# Mutating a minibinder against a PadR family regulator

The target is a PadR family transcriptional regulator from Actinomycetes.

Target sequence: MGKLLTEMLKGTLEGIVLAILSGRPAYGYEITAWLRDQGFSDIAEGTVYALLVRIERRGLVDVEKVPSEKGPPRKVYSLNAQGREYLEEFWRTWSFLAERLEQLREEGK

Starting minibinder sequence: SRYELALLLIQVLEYVEYEGINIEEAIVLFESLSEEELREVVDTLESLPESERKAYIERKKAEVRAAREAAEAASR

Predicted starting complex, target first:
């Protein structure tokens, strides 16, 4: 299960992270924690951090820097309008794929 | 907790990004550390004056890189 899930995630992890952020703003560690809790335990924390850096560079999220007592400001990610537009396309694409896969499964019966 | 490793790694990477250090290599190097080792890095960074943090991170990266290279050489 882990290997097949990992391969399928390579094309969908970005959309999954954007979907998490569509529900509420989050710190990066909260995103990694959610993924582990939902059974995506094979995803390295560094992979999620690199993805967040890329999403920020692409302008899909806004970042609020929240002061911390001794360290650098903590980054809180939130989905912006461009990110919501991309997430809508992700959901449309997922729906198309899911419908086609179900049709194939039925035809093979 | 099962989330402590993830929290510590992300904290270190936030310091790395704040200091303008190459994040891609830092991810590879710091991800190889244990929870205890990451805790030590975080504790050290928290105790250092801000002006010393970048230099410490670069030294720690070099230390981790060297340890990994030595381990690879020893496995031949």
């Amino acid at each position: 299960m882990g290997k097949l899930l990992t391969e399928m995630l390579k094309g969908t992890l970005e959309g999954i992270v954007l979907a998490i952020l569509s529900g509420r703003p989050a710190y990066g560690y909260e995103i990694t924690a959610w993924l582990r809790d939902q059974g995506f335990s094979d995803i390295a924390e560094g992979t999620v951090y690199a993805l967040l850096v890329r999403i920020e560079r692409r302008g899909l999220v806004d970042v609020e820097k929240v002061p911390s007592e001794k360290g650098p400001p903590r980054k809180v990610y939130s989905l912006n309008a461009q990110g919501r537009e991309y997430l809508e396309e992700f959901w449309r694409t997922w729906s198309f794929l899911a419908e086609r896969l179900e049709q194939l499964r039925e035809e093979g019966k | 907790s099962r989330y402590e490793l993830a929290l510590l790694l992300i904290q270190v990477l936030e310091y790395v990004e704040y200091e303008g250090i190459n994040i891609e290599e830092a991810i590879v190097l710091f991800e190889s550390l244990s929870e205890e080792e990451l805790r030590e890095v975080v504790d050290t960074l928290e105790s250092l004056p801000e002006s010393e943090r970048k230099a410490y991170i670069e030294r720690k990266k070099a230390e981790v890189r060297a340890a990994r290279e030595a381990a690879e050489a020893a496995s031949r």

All structures and binding effects described here were predicted by computation rather than measured.

## Step 1: Glu46Gln

Binder Glu46, in helix 3, lay against target Lys70 and was changed to glutamine. The design ranked about the same, so the starting design remained the parent sequence, the best so far on which each step builds. Gln46 still touched Lys70, suggesting that a negative charge adds little here.

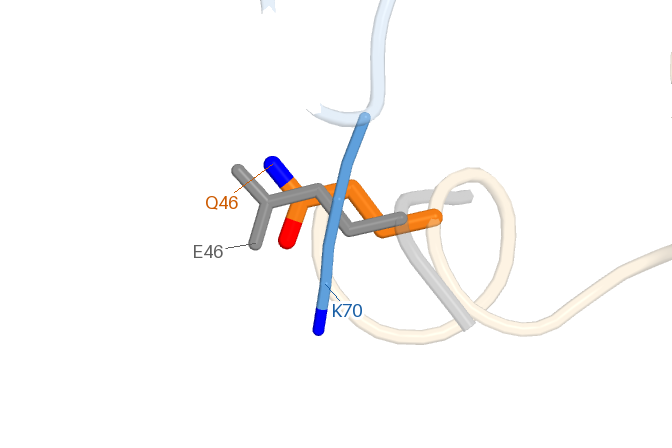
Glu46Gln beside target Lys70, with the old side chain gray, the new one orange and target residues blue. Each close-up shows one of several predicted models, with close polar atoms joined by dashes; the text counts only contacts that most of the models share.

## Step 2: Ile10Phe

In binder helix 1, phenylalanine replaced Ile10, which touched target Tyr49. The modelled interaction got much stronger, and this design became the parent sequence.

Phe10 kept Tyr49 and also reached target Gly28, Tyr29, Thr32, Glu45 and Val48. Its broad ring probably filled a hollow between target helices that isoleucine had left partly empty.

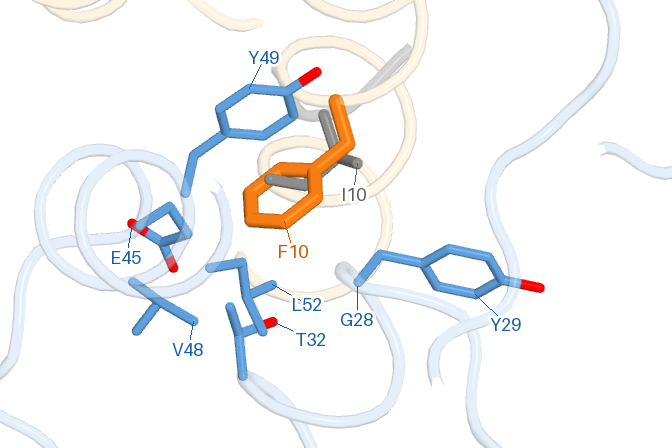
Ile10Phe among target Gly28, Tyr29, Thr32, Glu45, Val48 and Tyr49.

## Step 3: Glu17Asp

Binder Glu17, in helix 1, hydrogen-bonded to target Tyr49 and formed a salt bridge with Lys75, while sitting near the like-charged Glu56. Shortening it to aspartate left the design far behind in the prediction.

Asp17 kept the salt bridge but lost Tyr49, and binder Glu14 no longer rested on target Tyr49 or Lys75. Glutamate's extra carbon seems necessary to reach both partners.

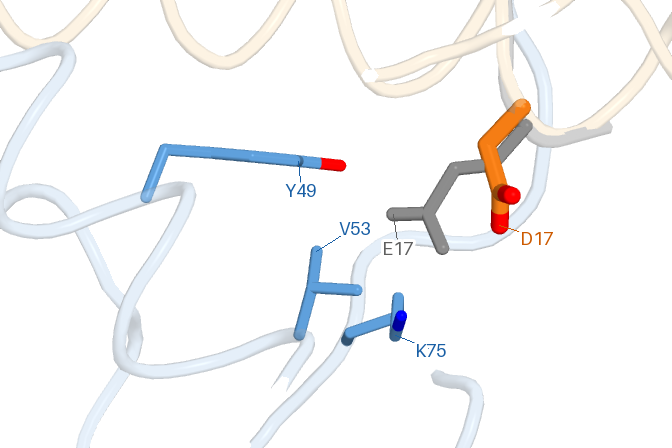
Glu17Asp with target Tyr49, Val53 and Lys75.

## Step 4: Leu7Ile and Glu14Asp

Two helix 1 residues changed together: binder Leu7, which touched target Tyr29, and Glu14, which lay against target Tyr49, Arg74 and Lys75 and made a salt bridge with Arg74. The pair ranked worse and was dropped.

Ile7 still met Tyr29, whereas Asp14 traded its contacts for a hydrogen bond to Tyr49. The lost salt bridge is a plausible cause, though neither mutation was tested alone.

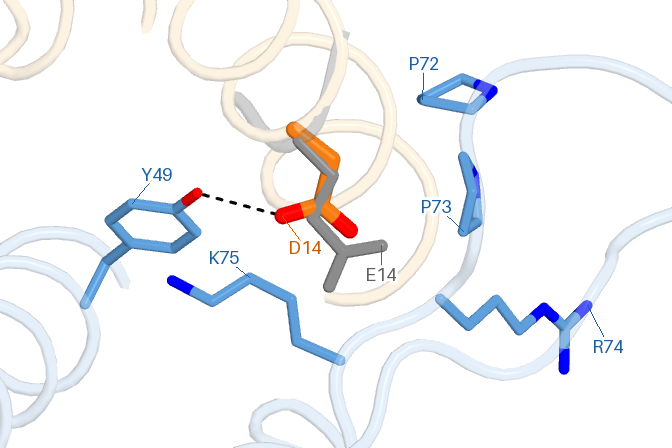
Glu14Asp with target Tyr49, Pro72, Pro73, Arg74 and Lys75.

## Step 5: Ile23Met

Methionine took the place of binder Ile23, a helix 2 residue resting on target Tyr49 and Val53. This variant was predicted to bind more weakly than the parent sequence.

Met23 retained only Tyr49, and the salt bridge from binder Glu24 to target Arg57 disappeared. Compact, branched isoleucine may seat this helix better than flexible methionine.

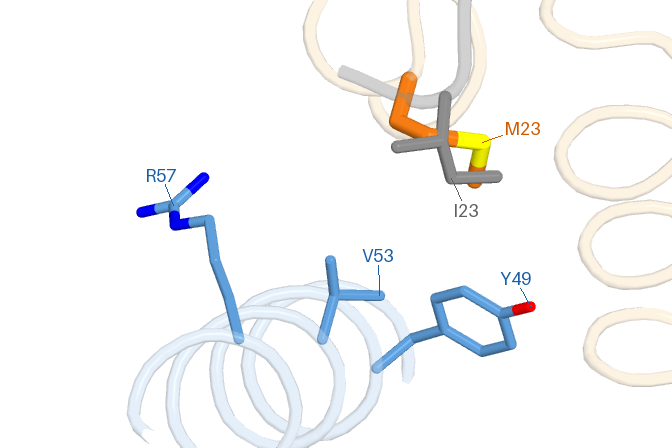
Ile23Met near target Tyr49, Val53 and Arg57.

## Step 6: Leu7Phe and Glu31Asp

Binder Leu7, against target Tyr29, became phenylalanine. In helix 2, aspartate replaced Glu31, which hydrogen-bonded to the backbone of target Gly46 near the negatively charged Glu45. The combination came out ahead in the prediction and became the parent sequence.

Phe7 kept Tyr29 and added target Arg74, whose flat, charged group can pair well with aromatic rings. Asp31 made the same contacts as glutamate. Either mutation, or both, could account for the gain.

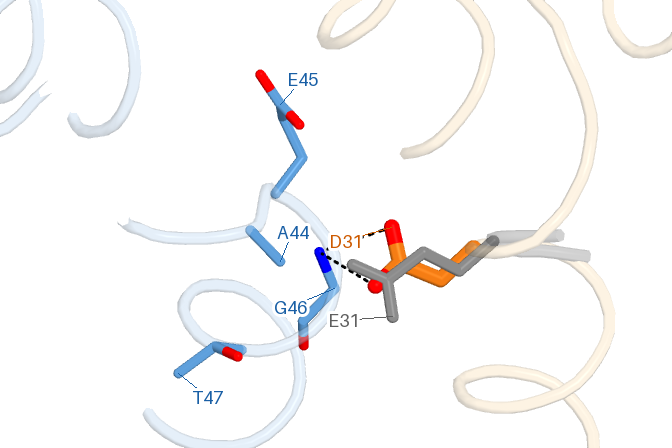
Glu31Asp beside target Ala44, Glu45, Gly46 and Thr47.

## Step 7: Tyr15Gln

Binder Tyr15, in helix 1, covered Gly71 and Pro72 in a target loop. With glutamine there, the design ranked far worse.

The variant could not be placed reliably on the target, so its contacts are unknown. Aromatic rings often stack well on proline, and losing that fit may have released the loop.

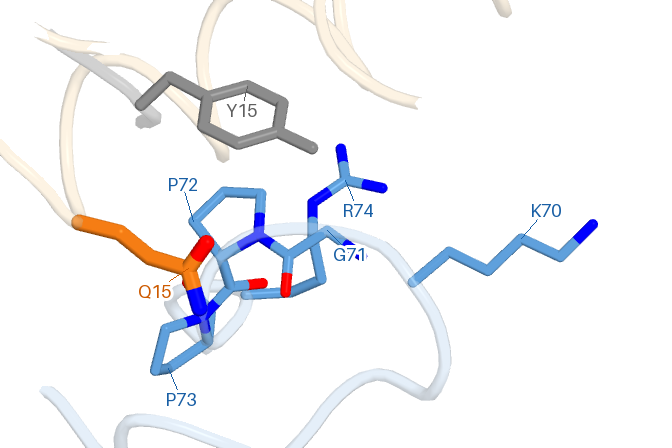
Tyr15Gln, overlaid on the parent's pose, with target Lys70 through Arg74.

## Step 8: Phe10Met and Ile27Val

This step altered binder Phe10, seated between target Tyr29 and Tyr49, and Ile27, which touched target Gly46, Tyr49 and Ala50 from helix 2. Together the mutations were expected to hurt binding greatly.

Met10 kept most of the ring's partners but lost target Thr32, while Val27 reached only Gly46. Thinner hydrophobic packing is a likely explanation, although the two effects cannot be separated.

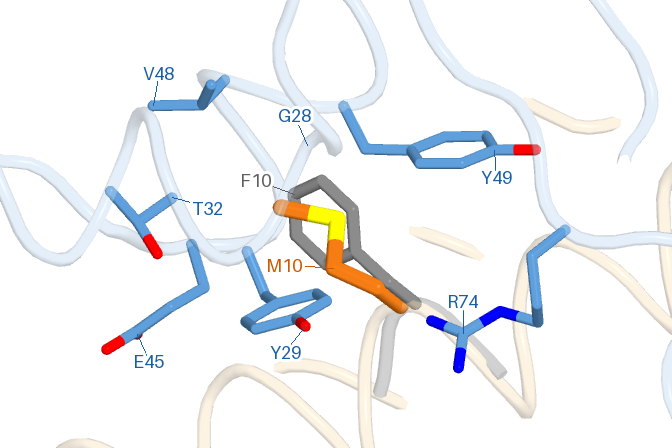
Phe10Met among target Gly28, Tyr29, Thr32, Glu45, Val48 and Tyr49.

## Step 9: Glu17Gln

Binder Glu17, linking target Tyr49 and Lys75, was swapped for glutamine, which is similar in length but uncharged. The modelled interaction became much weaker.

Gln17 preserved the hydrogen bond to Tyr49 but lost the salt bridge, and binder Glu14 also parted from target Arg74. Taken with the aspartate result, this suggests that position 17 needs both charge and reach.

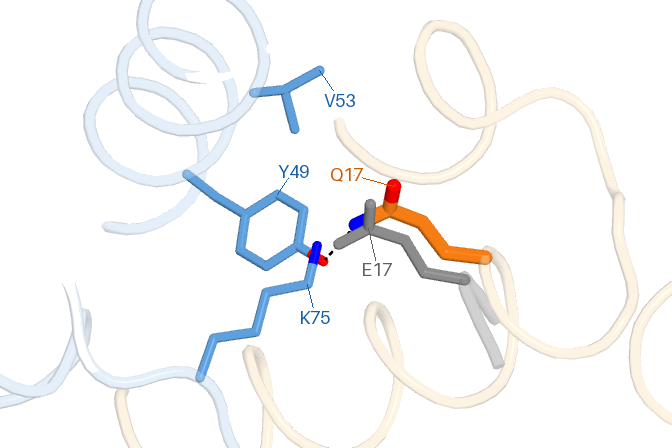
Glu17Gln with target Tyr49, Val53 and Lys75.

## Step 10: Phe10Ile

Binder Phe10, whose partners included target Thr32, Glu45 and Val48, was returned to the original isoleucine. The design fell far behind the parent sequence in the prediction.

Ile10 touched target Gly28, Tyr29 and Tyr49 but missed those other partners, supporting the idea that the ring fills the hollow more completely.

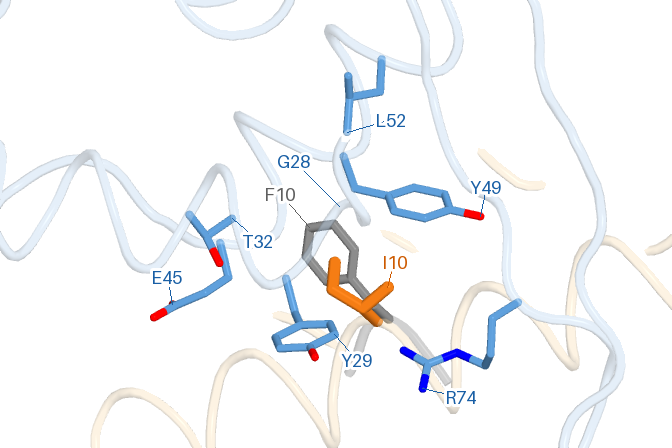
Phe10Ile amid target Gly28, Tyr29, Thr32, Glu45 and Tyr49.

## Step 11: Phe10Leu and Leu13Ile

Leucine replaced binder Phe10 in that hollow. One turn along, isoleucine replaced Leu13, which leaned on target Tyr49 and hydrogen-bonded to it through the binder backbone. Predicted binding was far weaker.

Leu10 touched only target Tyr29, Tyr49 and Arg74, and Ile13 lost the hydrogen bond. A poorly filled hollow and an altered fit around Tyr49 could each have contributed.

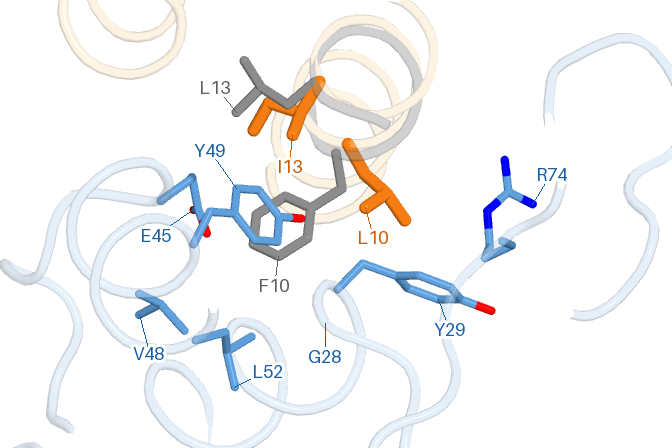
Phe10Leu and Leu13Ile with target Tyr29, Glu45, Val48, Tyr49 and Arg74.

## Step 12: Leu13Lys

Binder Leu13, alongside target Tyr49, was next changed to lysine. The result ranked far below the parent sequence.

Lys13 kept both the packing and the backbone hydrogen bond, so its own contacts do not explain the drop. Partly burying a charge may be costly, and there were shifts elsewhere, including binder Phe10 leaving target Thr32 and meeting Leu52.

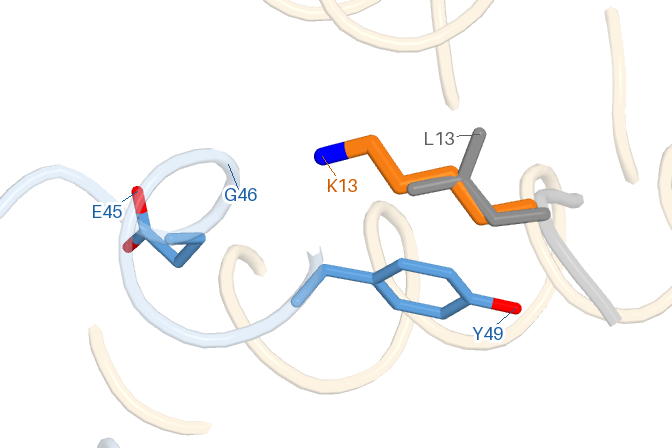
Leu13Lys near target Glu45, Gly46 and Tyr49.

## Step 13: Glu17Ile

Nonpolar isoleucine was tried in place of binder Glu17, the polar partner of target Tyr49 and Lys75. The mutation was expected to hurt substantially.

Ile17 lay against Tyr49 with neither the hydrogen bond nor the salt bridge. Binder Glu14 picked up both interactions, but apparently could not compensate. As with glutamine, removing the like charge near target Glu56 brought no net benefit.

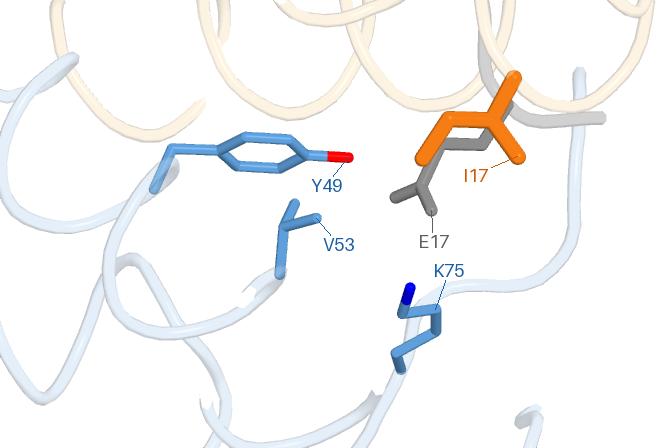
Glu17Ile with target Tyr49, Val53 and Lys75.

## Step 14: Leu13Ile

Binder Leu13, against target Tyr49, became isoleucine again, this time with Phe10 intact. The modelled interaction weakened sharply.

Ile13 still touched Tyr49 but lost the backbone hydrogen bond, and binder Glu17 and Ile23 no longer nestled against that ring. Branching next to the backbone probably disturbed the fit, so hydrophobicity alone seems insufficient here.

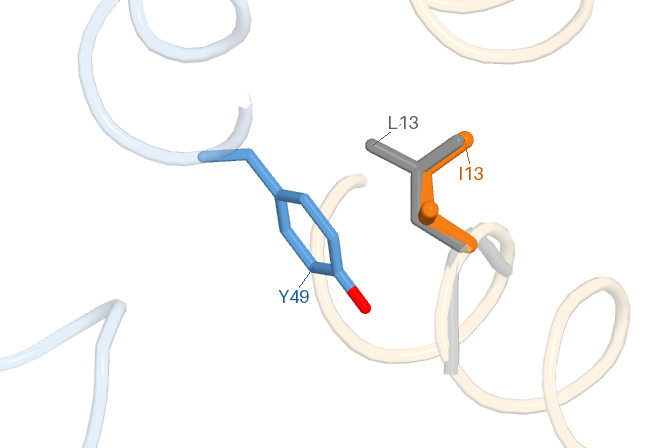
Leu13Ile beside target Tyr49.

## Step 15: Leu13Ala and Ile23Val

Two binder side chains flanking target Tyr49 were trimmed: Leu13, and Ile23, which also met target Val53. The variant came out far behind in the prediction.

Both smaller residues still touched Tyr49, but the backbone hydrogen bond and the Val53 contact vanished, and binder Ile27 lost target Tyr49 and Ala50. The hydrophobic cluster probably loosened, though each mutation's share is unknown.

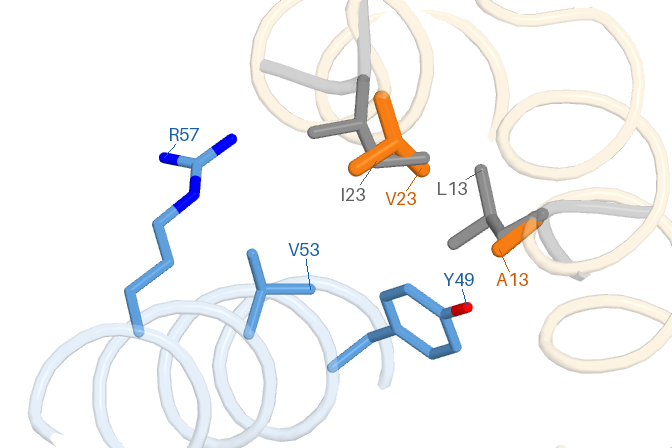
Leu13Ala and Ile23Val with target Tyr49, Val53 and Arg57.

## Step 16: Phe7Lys

Lysine replaced binder Phe7, which contacted target Tyr29 and Arg74. The ranking was essentially unchanged, and the parent sequence was kept.

Lys7 held on to Tyr29, perhaps through its long carbon chain, but gave up Arg74. The ring therefore looks dispensable, which cautions against crediting Phe7 alone for step 6.

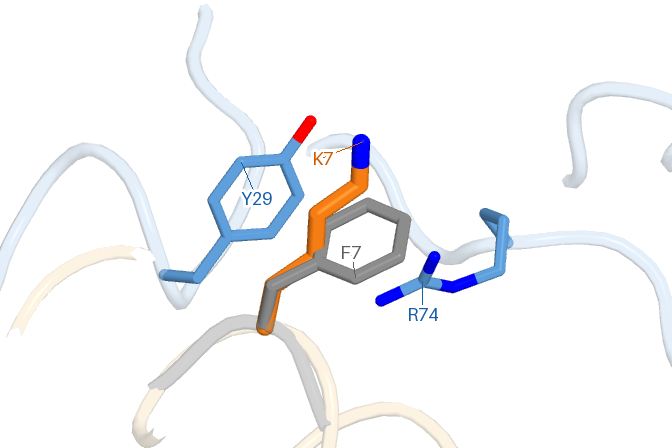
Phe7Lys with target Tyr29 and Arg74.

## The resulting design

The best design carried Ile10Phe, Leu7Phe and Glu31Asp. It ranked far better than the starting minibinder, and its interface was predicted with confidence.

Final sequence: SRYELAFLLFQVLEYVEYEGINIEEAIVLFDSLSEEELREVVDTLESLPESERKAYIERKKAEVRAAREAAEAASR

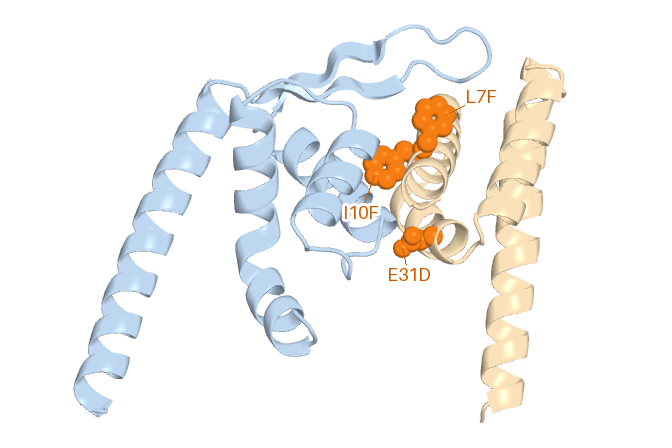
The final complex, with the target pale blue, the binder pale orange and the mutated side chains as orange spheres.

## What this target wants from a binder

The predictions favor a binder that surrounds target Tyr49 and fills the hollow beside it. The clearest preferences are phenylalanine at binder position 10, leucine at 13, and glutamate at 17, which can reach both target Tyr49 and Lys75. They also favor binder Tyr15 against the target's Gly71–Pro72 loop and Ile23 against target Val53.

Binder Glu14, paired with target Arg74, appears worth keeping, as do Ile27 and Asp31, although these positions changed only in combinations. Position 7 tolerated lysine, and position 46 tolerated glutamine.

The predictions argue against removing the rings at positions 10 and 15, shortening or neutralizing Glu17, putting lysine or isoleucine at 13, and shrinking or reshaping the hydrophobic side chains around target Tyr49.